# Reading an interface on a small A/B barrel: what the target asks of its binder

Near the end of its chain, the target carries an aspartate on a strand, a negative charge at the rim of a largely nonpolar surface. Any binder that settles here has to deal with both the charge and the grease beside it. The target is a stress-response A/B barrel domain-containing protein from Hemiselmis, and the binder is a small helical protein of 76 residues.

Target sequence: MPVKHIVLFKFKADAGDDKISAVKDGLLALKPSLPGILDMSFGATFMHDRAQGYTHALVVDLKDKDALTEYAGNADHVAVITNHIKPNLDAPPLAMDYEF

Starting binder: VWLLRRRNPANLSPEERRALEIEDRLERIVDRLLEKASRALEERGDRAESQRYMRRIRRLQQRYPEYAEAFYWLRI

Modelled complex:
């Protein structure tokens, strides 16, 4: 069963466009290195009134739950988290996963 | 860290405060393991070493499932 992995981020208001671009580029670069990734997208919300302060979303389509486990533990992914995501977060992310 | 910064300490029972302190300590351990995993890859190119640190984090998560905020990095 393929998996939809959804993460909502609250980035700091002063996180510059270059910082957010590094997050996006680092996350999207995972797709070639992880064959279990079927698709990825990352972007800023353009609708703020019901976003509850979340600023950006990551959506990852994965082949199955084993691919999700491999993604979560992937060393390149961890480097993006530690170097680019963690320093710019204003709050813990919201995450949801479902099979489709 | 996030829970302690966000909570009003005057409203916490002793049990709630103890649980938040344990979760904060566990989060610090997980952060150190994540940093070690990142350095294993970036400084040494050693993917197997990086994966060993990540397996240690997953074992901690399995052992302490009630402290979910310590492990939120795994959900990114």
């Amino acid at each position: 069963m393929p998996v939809k992995h959804i993460v909502l981020f609250k980035f700091k208001a002063d996180a510059g466009d270059d910082k957010i671009s590094a997050v996006k580029d680092g996350l999207l670069a995972l797709k070639p290195s992880l064959p279990g990734i079927l698709d990825m997208s990352f972007g800023a919300t353009f609708m703020h009134d019901r976003a509850q302060g979340y600023t950006h979303a990551l959506v990852v389509d994965l082949k199955d739950k084993d691919a999700l486990t491999e993604y979560a533990g992937n060393a390149d992914h961890v480097a993006v988290i530690t170097n680019h995501i963690k320093p710019n977060l204003d709050a813990p992310p919201l995450a949801m996963d479902y099979e489709f | 860290v996030w829970l302690l910064r966000r909570r009003n300490p005057a409203n916490l029972s002793p049990e709630e405060r103890r649980a938040l302190e344990i979760e904060d300590r566990l989060e610090r351990i997980v952060d150190r393991l994540l940093e070690k995993a990142s350095r294993a890859l970036e400084e040494r190119g050693d993917r197997a070493e990086s994966q060993r640190y990540m397996r240690r984090i997953r074992r901690l998560q399995q052992r302490y499932p009630e402290y979910a905020e310590a492990f939120y990095w795994l959900r990114i």

Every structure and every verdict on binding below is computed, a prediction resting on a modelled interface and not a measurement.

The aspartate is the target's D97. In the starting model the binder's R75, on helix 4, forms a salt bridge with it and packs on the target's A95. Next door, the binder's I76 sits among the target's F9, I81, I85 and P93. Binder helices 2 and 3 cover a target helix running from G73 to N83, and the binder's W2 and Y72 reach the target's proline loop, L89 to P93. Each variant is compared with the running best, which at first is the starting binder.

## The charged strand end

Take three mutations together: S38A, E42M and R75Q. In the binder, S38 lightly touches the target helix around A79 and T82, E42 packs on the target's A79 and hydrogen-bonds to its N83, and R75 holds D97. What does the trio do?

Prediction: the variant is expected to reduce affinity, so the running best stays. A38 and M42 both pack on the target's A79, while Q75 keeps only a backbone hydrogen bond to the target's H5. Glutamine has no charge to pair with D97, which may contribute, but three mutations arrive at once and none can be blamed alone.

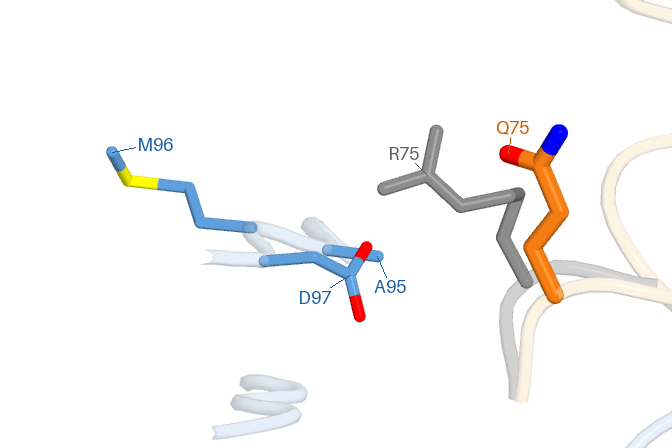
Close-up of R75Q with the target's A95, M96 and D97; the old side chain is gray, the new one orange and the target's residues blue. Here and below, any dashes link polar atoms that lie close in one sampled model; the text follows the consensus of the predictions, so the two can differ.

Now isolate one position. R75A removes the long charged side chain that packs on the target's A95 and pairs with D97. How much does that matter by itself?

Prediction: binding is weaker, and R75 is kept. A75 retains a backbone hydrogen bond to the target's H5, and the binder's Y72 gains packing on P92, yet the salt bridge is gone. Losing that charge pairing is the likely reason.

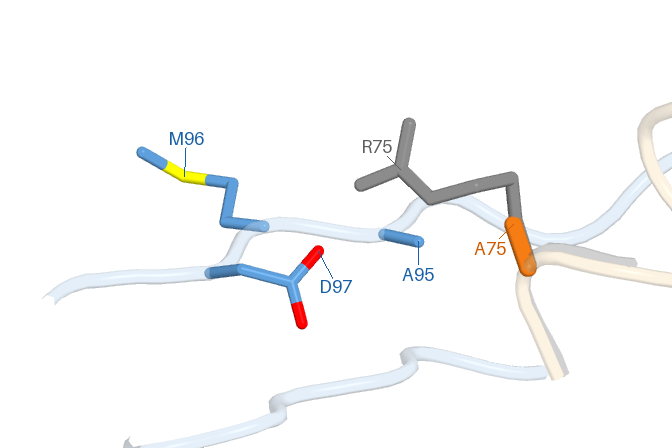
Close-up of R75A with the target's A95, M96 and D97.

## The small patch at A75 and the nonpolar pocket

The binder's S50, near the start of helix 3, only grazes the target's A75. What does S50P change?

Prediction: the variant is computed to be neither favorable nor unfavorable, and it is not carried forward. P50 packs on A75 and Y72 gains the target's P92, while the binder's L34 loses its packing on V78. These small exchanges may simply offset one another.

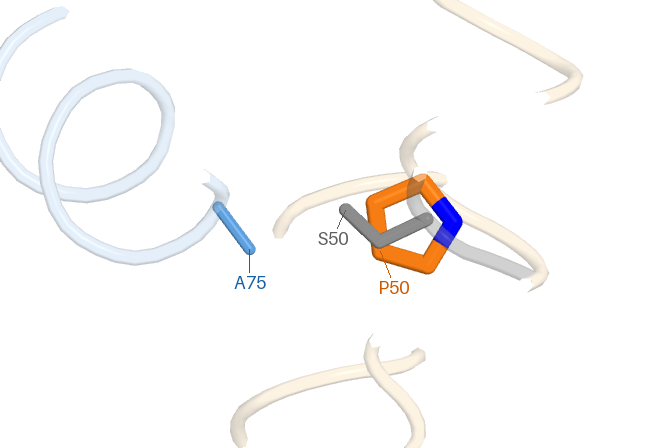
Close-up of S50P with the target's A75.

The binder's I76 lies just past helix 4. Its side chain packs on the target's F9, I81, I85 and P93, and its backbone hydrogen-bonds to H5 and Y71. Can a larger nonpolar residue, I76W, take its place?

Prediction: it is a poorer predicted binder, so I76 stays. The model cannot place W76 with any certainty. Tryptophan is much bulkier than isoleucine, and the likely problem is room.

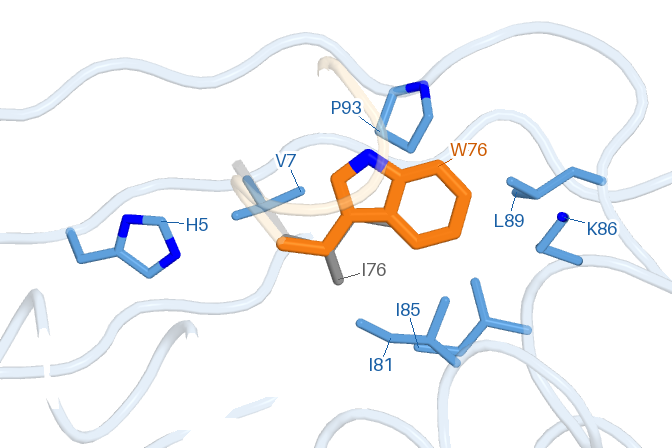
Close-up of I76W with the target's H5, V7, I81, I85, K86, L89 and P93.

## Helix 2 across A79, T82 and N83

E42 on binder helix 2 packs on the target's A79 and hydrogen-bonds to N83. What if it becomes a short nonpolar residue, E42V?

Prediction: affinity is expected to stay about level, and the running best is unchanged. V42 makes only light contact with A79 and N83. Elsewhere, the binder's Y72 gains P92 and W73 gains L89, which may make up for the lost hydrogen bond.

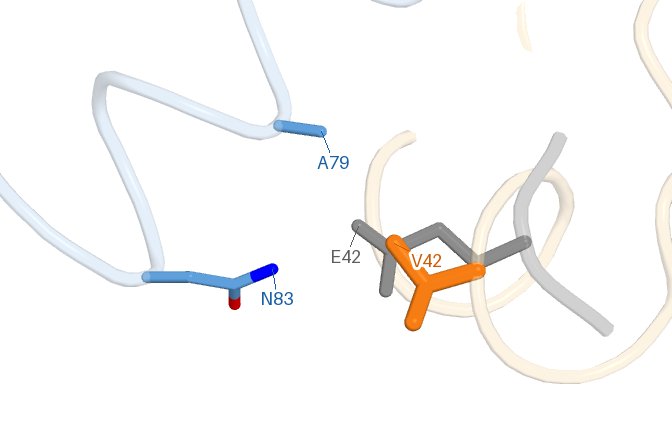
Close-up of E42V with the target's A79 and N83.

On binder helix 4, E69 brushes the target's P92. Does trimming it with E69A alter the prediction?

Prediction: there is no clear change, and E69 is retained. A69 has no lasting contact. The binder's S38 gains a hydrogen bond to N83 and W73 gains packing on L89 and P93, but R75 loses both A95 and D97, and I76 loses I85. Gains and losses seem to balance, a caution against treating the D97 salt bridge as decisive in every model.

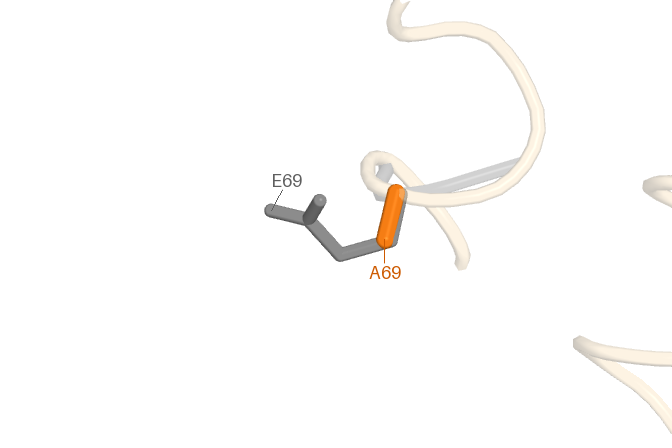
Close-up of E69A with the old binder laid onto the new pose; no target residue is close enough to be drawn.

Return to S38, which lightly touches the target's V78, A79, T82 and N83. S38T keeps the hydroxyl and adds a methyl group. What follows?

Prediction: binding is far stronger, and T38 joins the running best. It packs on the target's A79 and T82 and hydrogen-bonds to T82, although the binder's L34 loses V78 and M54 loses G73. The likely reason is that threonine offers this surface a nonpolar group and a polar one together.

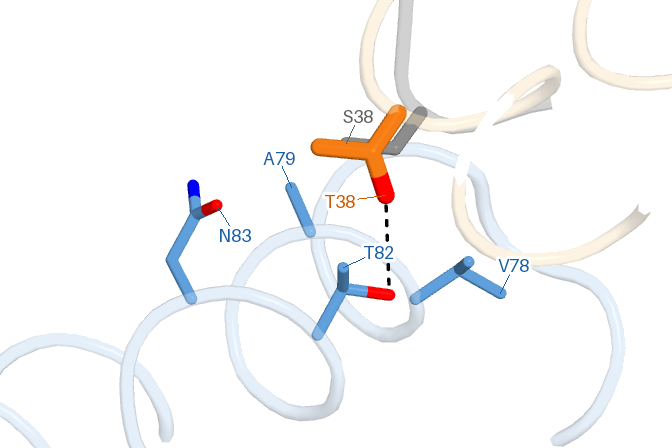
Close-up of S38T with the target's V78, A79, T82 and N83.

The binder's R28 lies further back along helix 2 and has no lasting contact with the target. Is R28P therefore harmless?

Prediction: no, it is computed to be unfavorable, and R28 remains. P28 touches nothing either, but the binder's W73 loses its packing on K86 and L89. Direct contacts at this position explain nothing; proline commonly disturbs the middle of a helix, so an indirect effect is plausible.

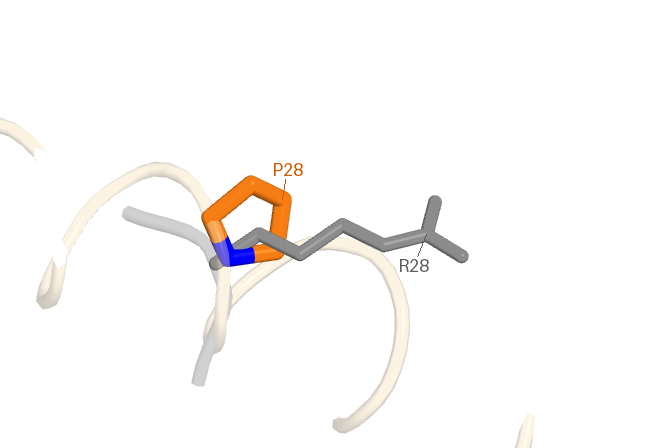
Close-up of R28P; no target residue is close enough to be drawn.

## Helix 4 and its end

In the running best, R75 pairs with the target's D97, packs on A95 and hydrogen-bonds through its backbone to H5. Would a nonpolar side chain, R75I, serve as well?

Prediction: the variant is expected to reduce affinity, and R75 stays. I75 keeps the backbone bond and packs on P93 as well as A95. Since packing is not lost, the missing charge opposite D97 is the likelier cause.

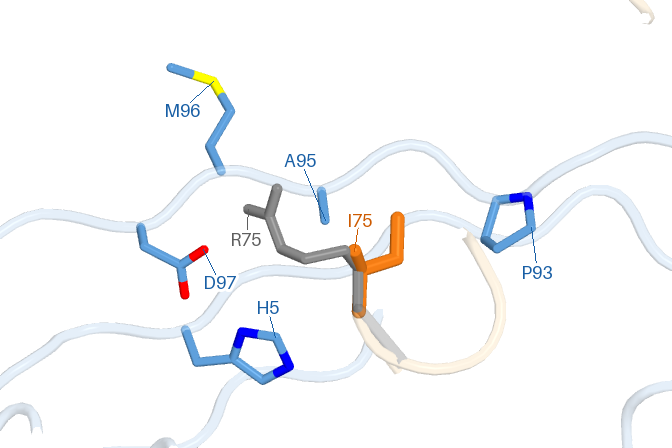
Close-up of R75I with the target's H5, P93, A95, M96 and D97.

Next come T38G, L74Y and I76R together. T38 packs on the target's A79 and T82 and hydrogen-bonds to T82, L74 lightly touches A72, and I76 fills the pocket by F9, I81, I85 and P93. What is the combined effect?

Prediction: binding is far weaker, and none of the three is adopted. No replacement residue is placed reliably. A long charged arginine suits a nonpolar pocket poorly, and glycine has no side chain to replace threonine's contacts, but the shares of the loss cannot be separated.

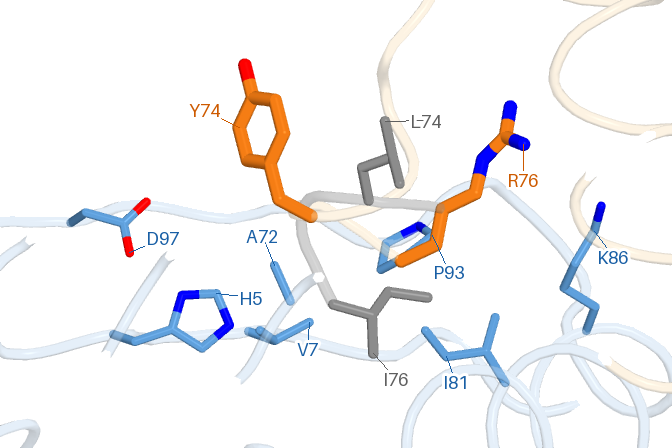
Close-up of I76R and L74Y with the target's H5, V7, A72, I81, K86, P93 and D97.

The binder's W73 packs on the target's I81, K86 and L89. What happens when W73L exchanges this broad aromatic for a smaller nonpolar residue?

Prediction: it is a better predicted binder, and L73 is carried forward alongside T38. L73 still packs on I81 and K86 but gives up L89; the binder's L34 regains V78, while T38 no longer packs on T82. The contacts do not settle the cause, though leucine's smaller size may ease the fit.

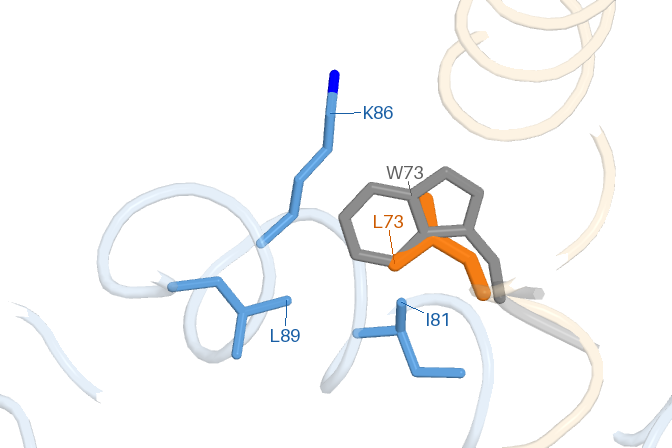
Close-up of W73L with the target's I81, K86 and L89.

## Helices 2 and 3 against V78

Three mutations arrive together: L34M, E42V and S50A. In the binder, L34 packs on the target's V78, E42 hydrogen-bonds to N83, and S50 grazes A75. Do they help as a set?

Prediction: the set is expected to enhance affinity, and all three mutations enter the running best. M34 packs on I81 as well as V78, while V42 and A50 make only light contacts. The binder's W2 gains D90, A91 and P92, and Q51 loses a hydrogen bond to the backbone of G73. Methionine's longer reach may help, but the credit belongs to the set.

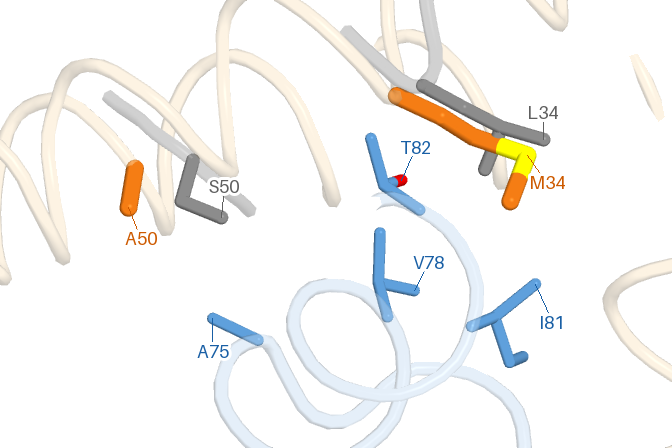
Close-up of L34M and S50A with the target's A75, V78, I81 and T82.

## The proline loop and the charged rim

The binder's W2 now packs on the target's D90, A91 and P92. Is its aromatic ring needed, or will W2M do?

Prediction: affinity is computed to be essentially unchanged, and W2 is kept. M2 packs only on P92. The narrower contact carries no visible penalty, so the ring does not appear essential.

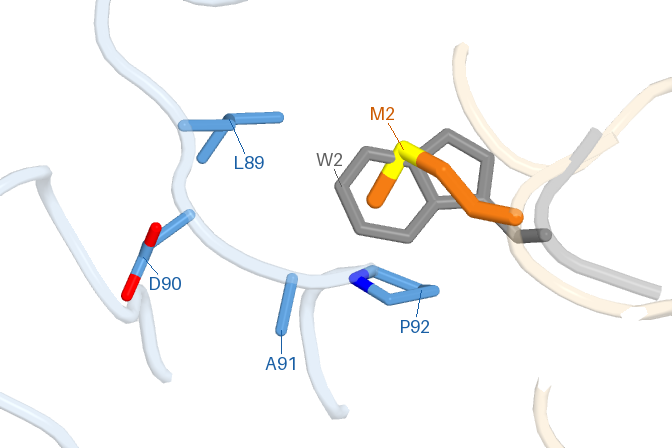
Close-up of W2M with the target's L89, D90, A91 and P92.

Now combine D31K, R47M and L74F. The binder's D31 forms a salt bridge with the target's K86, R47 forms one with D76, and L74 lightly touches A72, H77 and V78. What happens when all three change?

Prediction: this is a far poorer predicted binder, and it is set aside. The binder shifts on the target. K31 and F74 find no lasting contact, and M47 packs on D66. New salt bridges, R6 to D90 and E27 to K86, appear, but M34 loses V78 and I81, and T38 loses A79. Removing two charge pairs is a likely contributor, though the mutations are not separated.

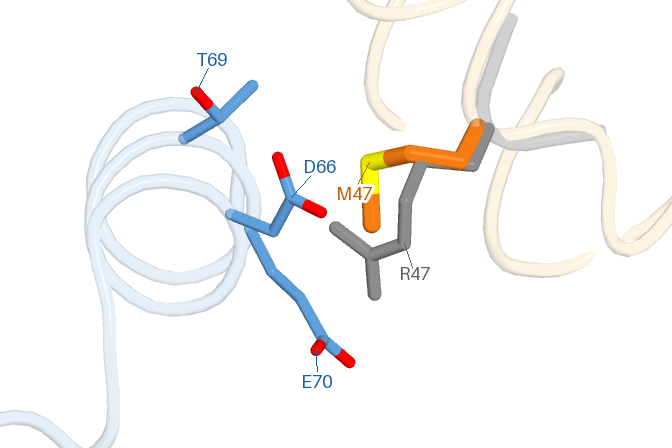
Close-up of R47M with the old binder laid onto the new pose and the target's D66, T69 and E70.

The binder's Y72 packs on the target's P92 and P93. What if it becomes acidic, Y72E?

Prediction: binding is about as strong as before, and Y72 stays. E72 only skims P92, W2 loses D90 and L73 loses I81. Why these losses cost so little is not clear from the contacts.

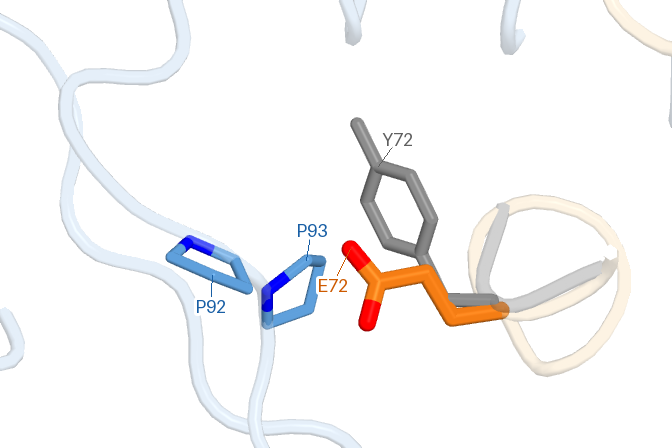
Close-up of Y72E with the target's P92 and P93.

Y72L tests the same spot, and the same packing on P92 and P93, with a nonpolar residue lacking a ring. Does it differ?

Prediction: again no real change, and the running best stands. L72 packs on P92 alone. With glutamate and leucine both tolerated, this position seems undemanding.

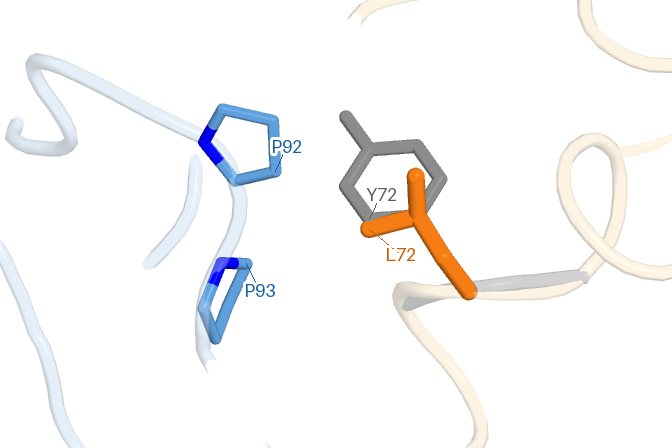
Close-up of Y72L with the target's P92 and P93.

The overall best is therefore the starting binder with S38T, W73L, L34M, E42V and S50A. It is predicted to bind far more strongly than the start.

Final binder: VWLLRRRNPANLSPEERRALEIEDRLERIVDRLMEKATRALVERGDRAEAQRYMRRIRRLQQRYPEYAEAFYLLRI

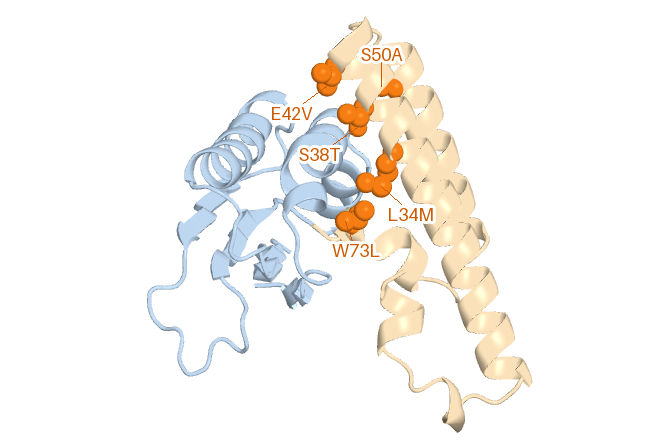
The whole final complex, with the target pale blue, the binder pale orange and the side chains that differ from the start as orange spheres.

## What this target wants from a binder

The predictions favor threonine at binder position 38, facing the target's A79 and T82; this is the clearest single gain. They favor arginine at 75, opposite D97, since alanine and isoleucine each do worse alone, although the E69A model loses that salt bridge without clear cost. At 76 they favor isoleucine in the nonpolar pocket: tryptophan does worse, and arginine appears in a set that does far worse.

Leucine at 73 is preferred to tryptophan. Methionine at 34 belongs to a favorable set, so its own share is unknown; valine at 42 is neutral alone. Positions 2, 50 and 72 tolerate the single changes tried. Keeping D31 opposite K86 and R47 opposite D76 looks prudent, though their loss was seen only in combination. What to avoid is bulk or charge in the I76 pocket, loss of the positive charge facing D97, and proline at R28, even though that residue touches nothing.